Engineer: An arginine on a strand of the target, a DUF424 family protein, presents a positive charge to the CDR3 loop of a nanobody binder.

The target sequence is: MIYVKVHKRQGHICAAACDEELLGETLEEEPYCVTIKNEFFGGELVDDEDKATSALFQRSSSLNLFGERAVALAIEAGCIDPDNVVRIKGVPHAQMFAI

The starting nanobody is: QVQLVESGGGPVEAGGSLRLSCAASGRLYGDDYLAWFRQAPGKEREFLSVLKWSGRTLSIADSVKGRFTMSRDPAKITVYLQMNGLKPEDTAVYYCAASNDEDPLAFALGRGEADWGQGTQVTVSS

Computed backbone of the complex, before any changes:
């Protein structure tokens, strides 16, 4: 299962997603220190292969993703270049935005 | 919070080059964004380029693609904007910004939470 949250900001959609066990975690590994905050990532809990979430990713102007399952879904949706995935304490993290 | 100080602006002739610097004080993390913007008189602030402090340039605006290059020096906690082939329409105040906003597009649009430098004037004469 993964958490998915939609943020609408003046004509663009940002989708935030993370693997369910990651919500609220702080990942600290030089040079990174990032918290997977409930207020940004804590949305609906959906299946790892949810097609509605895949479609949401495809129509989003920006993405912020943590975890193997959330990142894999976005890669499979064609939204994330696998070469742009970084790992923080073993957790994959990916972001995208279109200007 | 991080404090940002831009430098390296000034007058330059058309076709010339400048390198802007933005020195940061305070802590930067690899997930922080650093960006360059500019604002000409009477115009809205224009996004130019953004990178992650971890070293990846994420985007550069089409209006300056091929002429401007963003880079960083982690030892000096500094980002640069190398500007080549300058034109009079590049005349503006150039701003550096830093953010850890979770929405990368909000930052690139200048609407997310960010720390801003004071700006440095670039004036390109014909």
């Amino acid at each position: 299962m993964i958490y998915v949250k939609v943020h609408k900001r003046q004509g663009h959609i940002c989708a935030a997603a993370c693997d369910e066990e990651l919500l609220g975690e702080t990942l600290e590994e030089e040079p990174y220190c990032v918290t997977i905050k409930n207020e940004f990532f804590g949305g609906e809990l959906v299946d790892d292969e949810d097609k509605a979430t895949s479609a949401l990713f495809q129509r989003s102007s920006s993405l912020n993703l943590f975890g193997e399952r959330a990142v894999a879904l976005a890669i499979e949706a064609g939204c994330i270049d696998p070469d742009n995935v970084v790992r923080i304490k073993g957790v994959p993290h990916a972001q995208m935005f279109a200007i | 919070q991080v404090q940002l100080v831009e430098s390296g602006g000034g007058p330059v002739e058309a076709g010339g080059s400048l390198r802007l610097s933005c020195a940061a004080s305070g802590r930067l993390y690899g997930d922080d964004y650093l960006a360059w913007f500019r604002q000409a008189p009477g115009k809205e602030r224009e996004f130019l380029s953004v990178l992650k402090w971890s070293g990846r340039t994420l985007s550069i605006a089409d209006s300056v693609k091929g002429r401007f290059t963003m880079s960083r020096d982690p030892a000096k906690i500094t980002v640069y904007l190398q500007m080549n082939g300058l034109k009079p329409e590049d005349t503006a105040v150039y701003y550096c910004a830093a953010s850890n906003d979770e929405d990368p597009l909000a930052f690139a649009l200048g609407r997310g939470e960010a720390d801003w430098g004071q700006g440095t004037q670039v004036t390109v004469s014909s």

How do they meet?

Analyst: Every structure and binding effect here is a computational prediction, not a measurement. Numbering is sequential along each chain and follows no antibody scheme. That arginine, target Arg9, forms a salt bridge with binder Asp103. The binder's CDR1 lies along target Glu30 to Cys33, while CDR2 and part of CDR3 gather around target Phe97.

Engineer: True or false: mutating binder Gly30 to Pro would cost some binding.

Analyst: True, binding is predicted to weaken, so the starting design remains the running best. Gly30, in CDR1, makes a backbone hydrogen bond with target Pro31, whereas the variant has no reliable pose. Proline lacks an amide hydrogen and restricts the backbone, and either feature could upset that pairing.

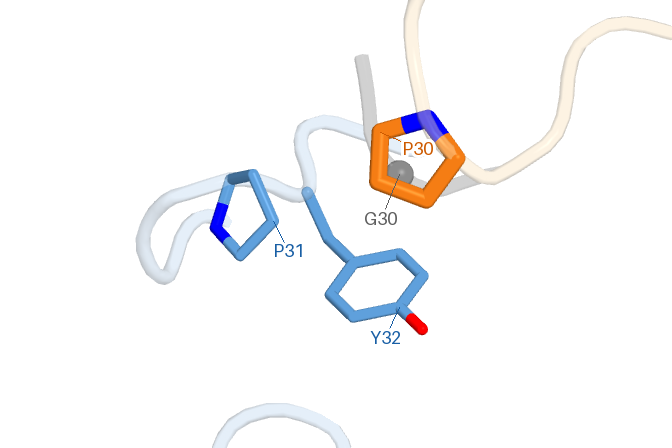
Binder Gly30 to Pro near target Pro31 and Tyr32, with the old residue gray, the new orange and the target blue. Only one of the repeated predictions is pictured each time, with dashes for its possible hydrogen bonds; the text goes by what most predictions agree on, which may be fewer bonds.

Engineer: True or false: a binder with Tyr33 to Leu, Glu102 to Leu and Ala106 to Arg would outperform the running best.

Analyst: True, by a large predicted margin, and it becomes the running best. In CDR3, Leu102 trades glutamate's salt bridge with target Lys37 for packing against it, keeping the contact with target Phe40 and the backbone hydrogen bond to target Asn64. Arg106 rests against target Arg9 despite their like charges, where alanine only grazes it. In CDR1, Leu33 gives up tyrosine's hydrogen bond to target Gln95. Elsewhere, binder Lys52 and Leu109 gain packing on target Gln95 and Gln10, respectively. Better packing may outweigh the lost polar bonds, but no single mutation can take the credit.

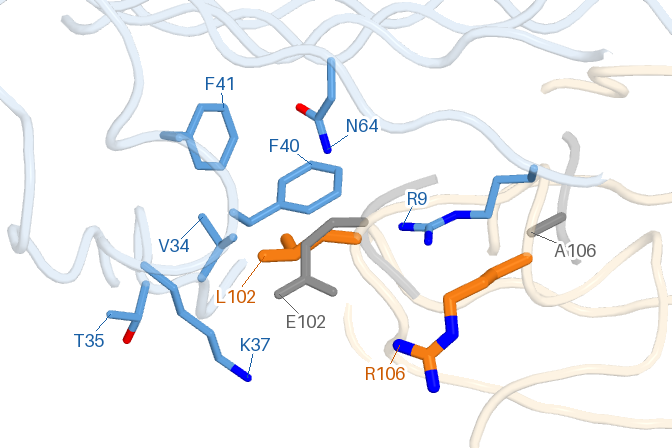
Binder Glu102 to Leu and Ala106 to Arg, with target Arg9, Lys37, Phe40 and Asn64.

Engineer: How does binder Phe107 to Pro alter the interaction?

Analyst: The predicted interaction is greatly diminished, and the mutation is dropped. Neither residue holds a steady target contact from this CDR3 position, though binder Arg56 loses its hydrogen bond to target Asn84. The contacts explain little here, but proline may distort the loop.

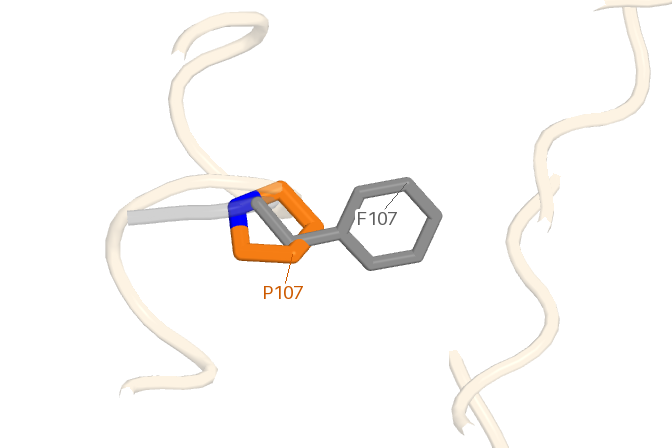
Binder Phe107 to Pro, with no target residue close enough to draw.

Engineer: Do Arg56 to Gly, Asp103 to Gly and Arg106 to Asn reduce the binder's affinity?

Analyst: Yes, predicted affinity falls sharply, and the running best stands. Before the change, Arg56 in CDR2 bonds to target Asn84, Arg106 leans on target Arg9, and Asp103 pairs with that arginine while touching target Cys14 and Phe40. The variant cannot be placed with confidence. Losing the salt bridge is a plausible cause, though this round does not isolate it.

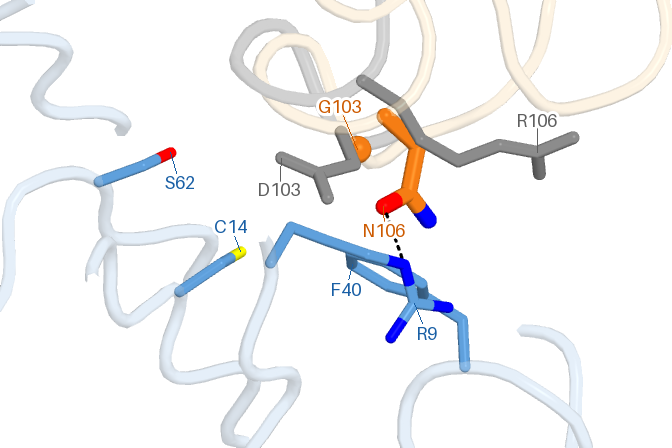
Binder Asp103 to Gly and Arg106 to Asn, with target Arg9, Cys14, Phe40 and Ser62.

Engineer: Assess whether binder Asp103 to Asn with Leu105 to Ser damages binding.

Analyst: It does; modelled binding suffers badly, and neither is kept. Asparagine has roughly aspartate's shape without the charge that pairs with target Arg9. Serine removes most of a CDR3 side chain that sits against target Arg9, His12, Phe97 and Ile99. No dependable pose emerges, and either loss could be responsible.

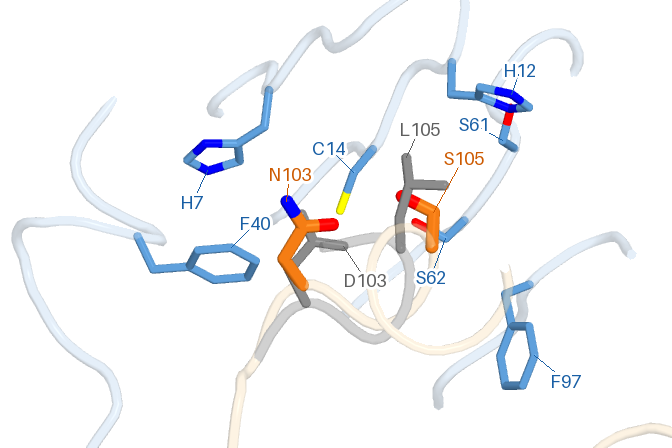
Binder Asp103 to Asn and Leu105 to Ser, with target His12, Cys14, Phe40 and Phe97.

Engineer: True or false: Leu102 to Thr with Asp103 to Thr would cost the binder some binding.

Analyst: True, the predicted loss is large, so both are discarded. The original residues each touch target Phe40, and Asp103 supplies the salt bridge. The variant's placement is uncertain, but two neutral, beta-branched residues remove that charge and might strain the backbone that bonds to target Asn64.

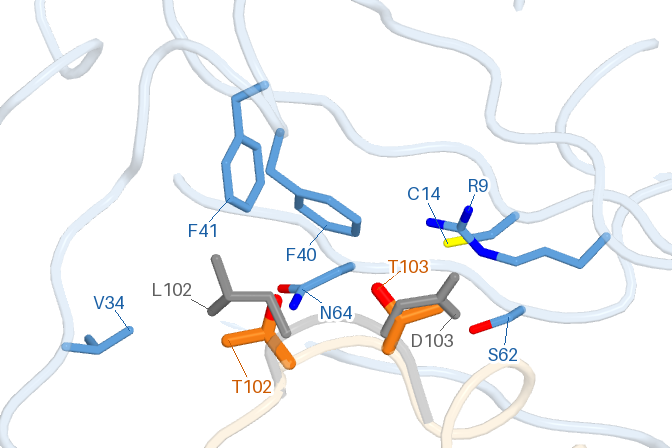
Binder Leu102 to Thr and Asp103 to Thr, laid onto the earlier pose beside target Arg9, Phe40 and Asn64.

Engineer: True or false: a binder with Val50 to Leu, Leu102 to Ser and Arg106 to Asn would beat the running best.

Analyst: False, the two are predicted to roughly tie, and the running best stays. Ser102 stops touching target Lys37 but retains the contact with target Phe40 and the backbone bond to target Asn64. Asn106 replaces a like-charge encounter with a hydrogen bond to target Arg9. In CDR2, Leu50 only brushes target Phe97, where valine packs against it. Gains and losses may cancel, and leucine seems dispensable at binder position 102 in this combination.

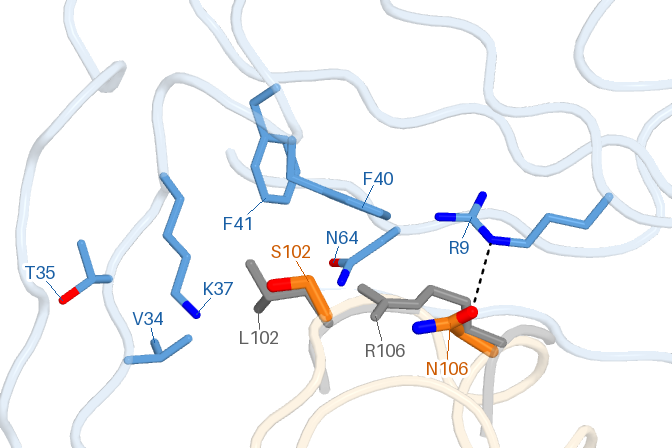
Binder Leu102 to Ser and Arg106 to Asn, with target Arg9, Lys37, Phe40 and Asn64.

Engineer: State how binder Asp31 to Gln with Leu105 to Val alters the interaction.

Analyst: The computed interaction is much weaker, and the pair is rejected. Asp31, in CDR1, lies against target Tyr32 and hydrogen bonds to target His93. Glutamine is longer and neutral, while valine shortens the side chain facing target Phe97 and Ile99. With two mutations and no trustworthy pose, this round cannot apportion the loss.

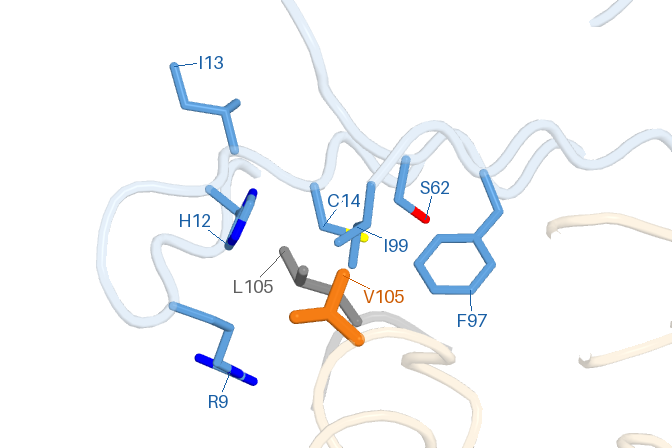
Binder Leu105 to Val, with target Arg9, His12, Phe97 and Ile99.

Engineer: Do Arg56 to Gly, Arg106 to Asp and Leu109 to Asn lower the binder's affinity?

Analyst: Yes, expected affinity drops steeply, and none carries forward. Asp106 does gain a salt bridge with target Arg9. However, Gly56 loses target Asn84, and Asn109 in CDR3 only skims the surface, where leucine packs against target Arg9 and Gln10. Binder Ser59 also loses its hydrogen bond to the backbone of target Ile99. An added charge pair apparently cannot make up for the other changes.

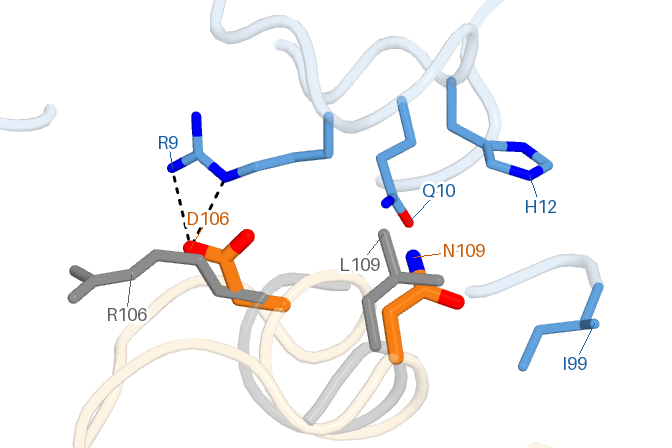
Binder Arg106 to Asp and Leu109 to Asn, with target Arg9, Gln10, His12 and Ile99.

Engineer: Assess whether binder Tyr29 to Asp with Leu109 to Gln harms binding.

Analyst: It does; predicted binding is far worse, leaving the running best unchanged. Tyr29 in CDR1 covers target Cys33, and Leu109 meets target Arg9 and Gln10. The variant finds no convincing pose, perhaps because two separate packing contacts are handed to more polar side chains at once.

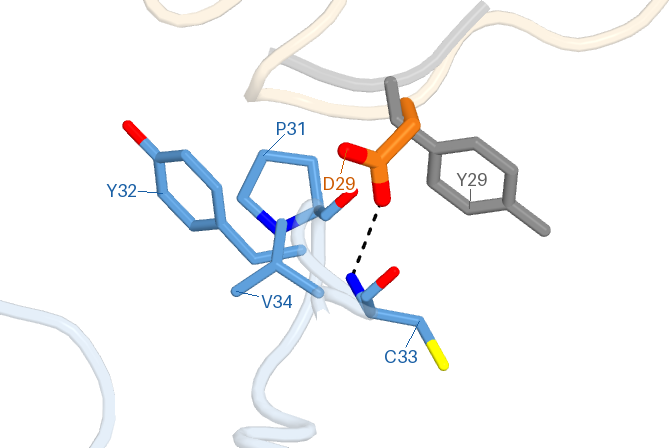
Binder Tyr29 to Asp, with target Pro31, Tyr32, Cys33 and Val34.

Engineer: True or false: Asp31 to Ser, Leu58 to Val and Ser59 to Arg would cost the binder some binding.

Analyst: True, a heavy loss is predicted, and all three are dropped. Asp31 bonds to target His93. In CDR2, Leu58 and Ser59 both touch target Phe97, and Ser59 bonds to the backbone of target Ile99. The new contacts cannot be read reliably. The shorter side chains might fall short of their partners, or the arginine might crowd the interface.

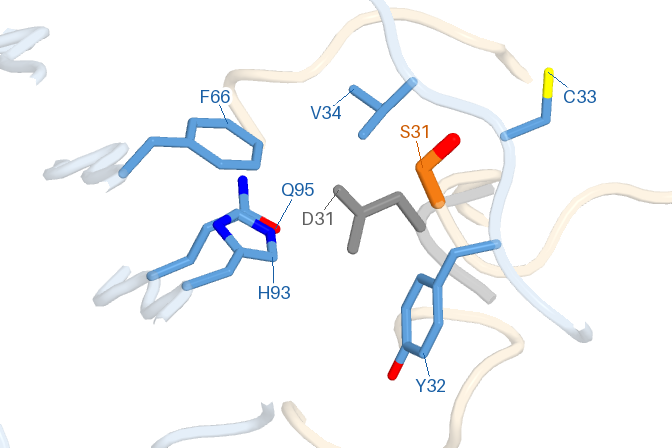
Binder Asp31 to Ser, laid onto the earlier pose beside target Tyr32, Val34 and His93.

Engineer: True or false: a binder with Arg56 to Lys and Asp101 to Gly would outperform the running best.

Analyst: True, it is predicted to bind better and becomes the running best. In CDR3, Asp101 has no stable target contact, whereas Gly101 makes a backbone hydrogen bond to target Gln95. Lys56 gives up arginine's contacts with target Asn84. Binder Tyr29 gains packing on target Tyr32, while binder Lys52 and Asp103 lose theirs on target Gln95 and Cys14, respectively. Glycine's flexibility may let the backbone reach its new partner, though the two mutations are not separated.

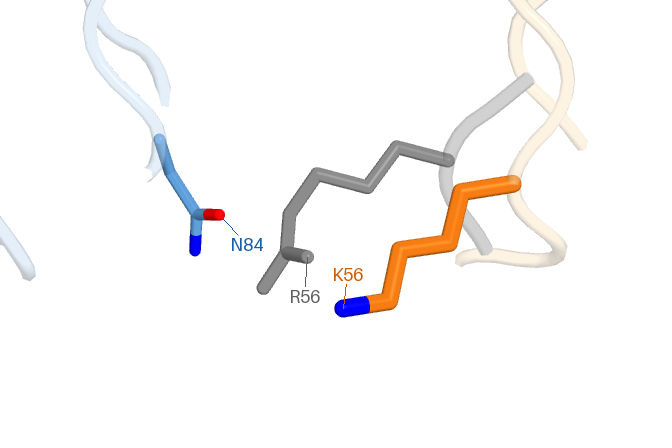
Binder Arg56 to Lys, with target Asn84.

Engineer: How does binder Asp31 to Asn alter the interaction?

Analyst: The modelled interaction is greatly diminished, so aspartate stays. Asn31 keeps the contact with target Tyr32 and the hydrogen bond to target His93, but no longer packs against target Val34 or His93. Since the two side chains are similar in size, the result suggests that the carboxylate's charge or hydrogen-bonding pattern matters.

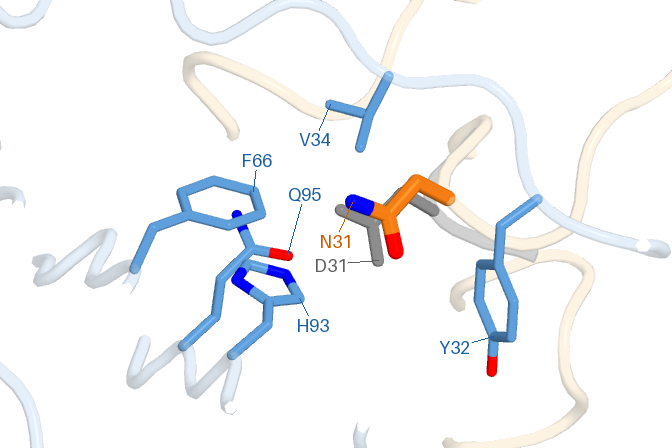
Binder Asp31 to Asn, with target Tyr32, Val34, His93 and Gln95.

Engineer: Does Asp103 to Gly alone reduce the binder's affinity?

Analyst: Yes, predicted affinity is far lower, and the mutation is discarded. Glycine removes the side chain that pairs with target Arg9 and touches target Phe40, and no clear pose remains. It may also loosen the loop. This single change supports the inference that losing Asp103 contributes to the earlier combined losses.

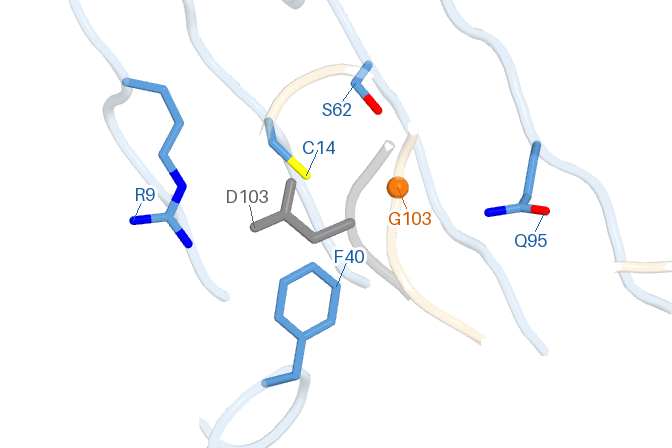
Binder Asp103 to Gly, laid onto the earlier pose beside target Arg9, Cys14 and Phe40.

Engineer: Assess whether binder Leu105 to Val alone damages binding.

Analyst: It doesn't; predicted binding improves, giving a new running best. Val105 keeps target Arg9, His12 and Ile99 as neighbours and exchanges target Phe97 for Cys14. Binder Leu33 and Thr57 now meet target Phe97 as binder Ser59 leaves it, and binder Ala108 reaches target Ile99. The smaller nonpolar side chain may let the surrounding loops settle. This points to Asp31 to Gln as the likelier problem in the earlier pairing, although the background differs.

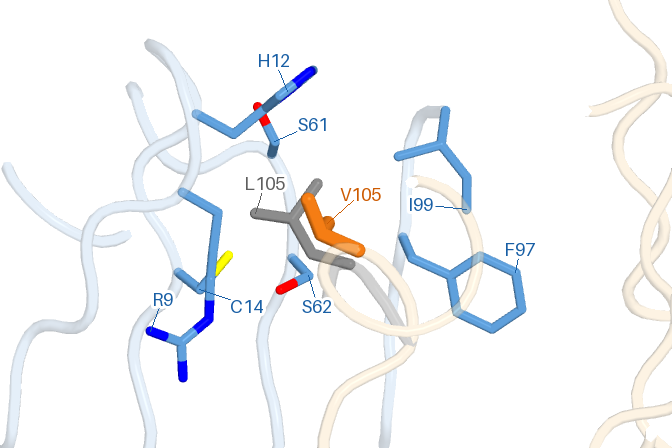
Binder Leu105 to Val, with target Arg9, His12, Cys14, Phe97 and Ile99.

Engineer: True or false: Asp31 to Asn with Phe107 to Pro would cost the binder some binding.

Analyst: True, the computed loss is large, and neither is kept. Asp31 engages target Tyr32, Val34 and His93, while Phe107 has no lasting target contact. The variant has no credible pose. Each mutation is also unfavourable alone in earlier rounds, so both probably contribute.

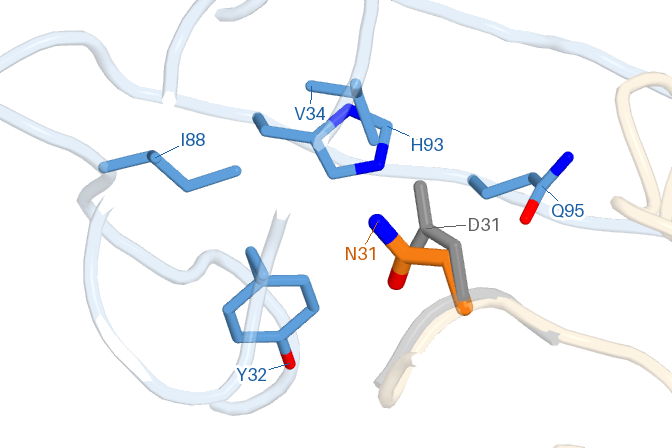
Binder Asp31 to Asn, laid onto the earlier pose beside target Tyr32, Val34 and His93.

Engineer: Which design is best overall?

Analyst: It carries Tyr33 to Leu, Arg56 to Lys, Asp101 to Gly, Glu102 to Leu, Leu105 to Val and Ala106 to Arg. It is predicted to bind far better than the start, with a confidently modelled interface.

Its sequence is: QVQLVESGGGPVEAGGSLRLSCAASGRLYGDDLLAWFRQAPGKEREFLSVLKWSGKTLSIADSVKGRFTMSRDPAKITVYLQMNGLKPEDTAVYYCAASNGLDPVRFALGRGEADWGQGTQVTVSS

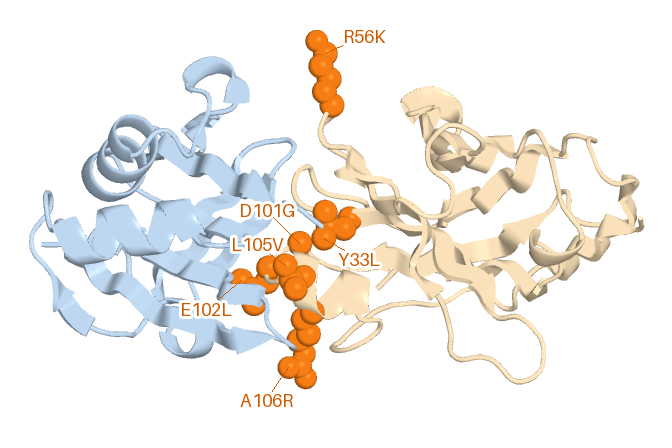
The whole final complex, with the target pale blue, the binder pale orange and side chains that differ from the start as orange spheres.

Engineer: What does this target want from a binder?

Analyst: The predictions favour two binder aspartates: Asp31 against target Tyr32, Val34 and His93, and Asp103 paired with target Arg9. They prefer compact, nonpolar valine to leucine at binder position 105, beside target His12, Cys14 and Ile99.

On evidence from combined mutations only, they also favour binder Gly101 bonding through its backbone to target Gln95, a neutral binder residue 102 beside target Phe40, and packing side chains at binder Tyr29 and Leu109 and around target Phe97. Binder position 106 accepts arginine or asparagine in the combinations seen.

They argue against replacing either aspartate, even with a similar amide, and against proline at binder positions 30 and 107. Nor does a new salt bridge guarantee better predicted binding when packing is lost alongside it.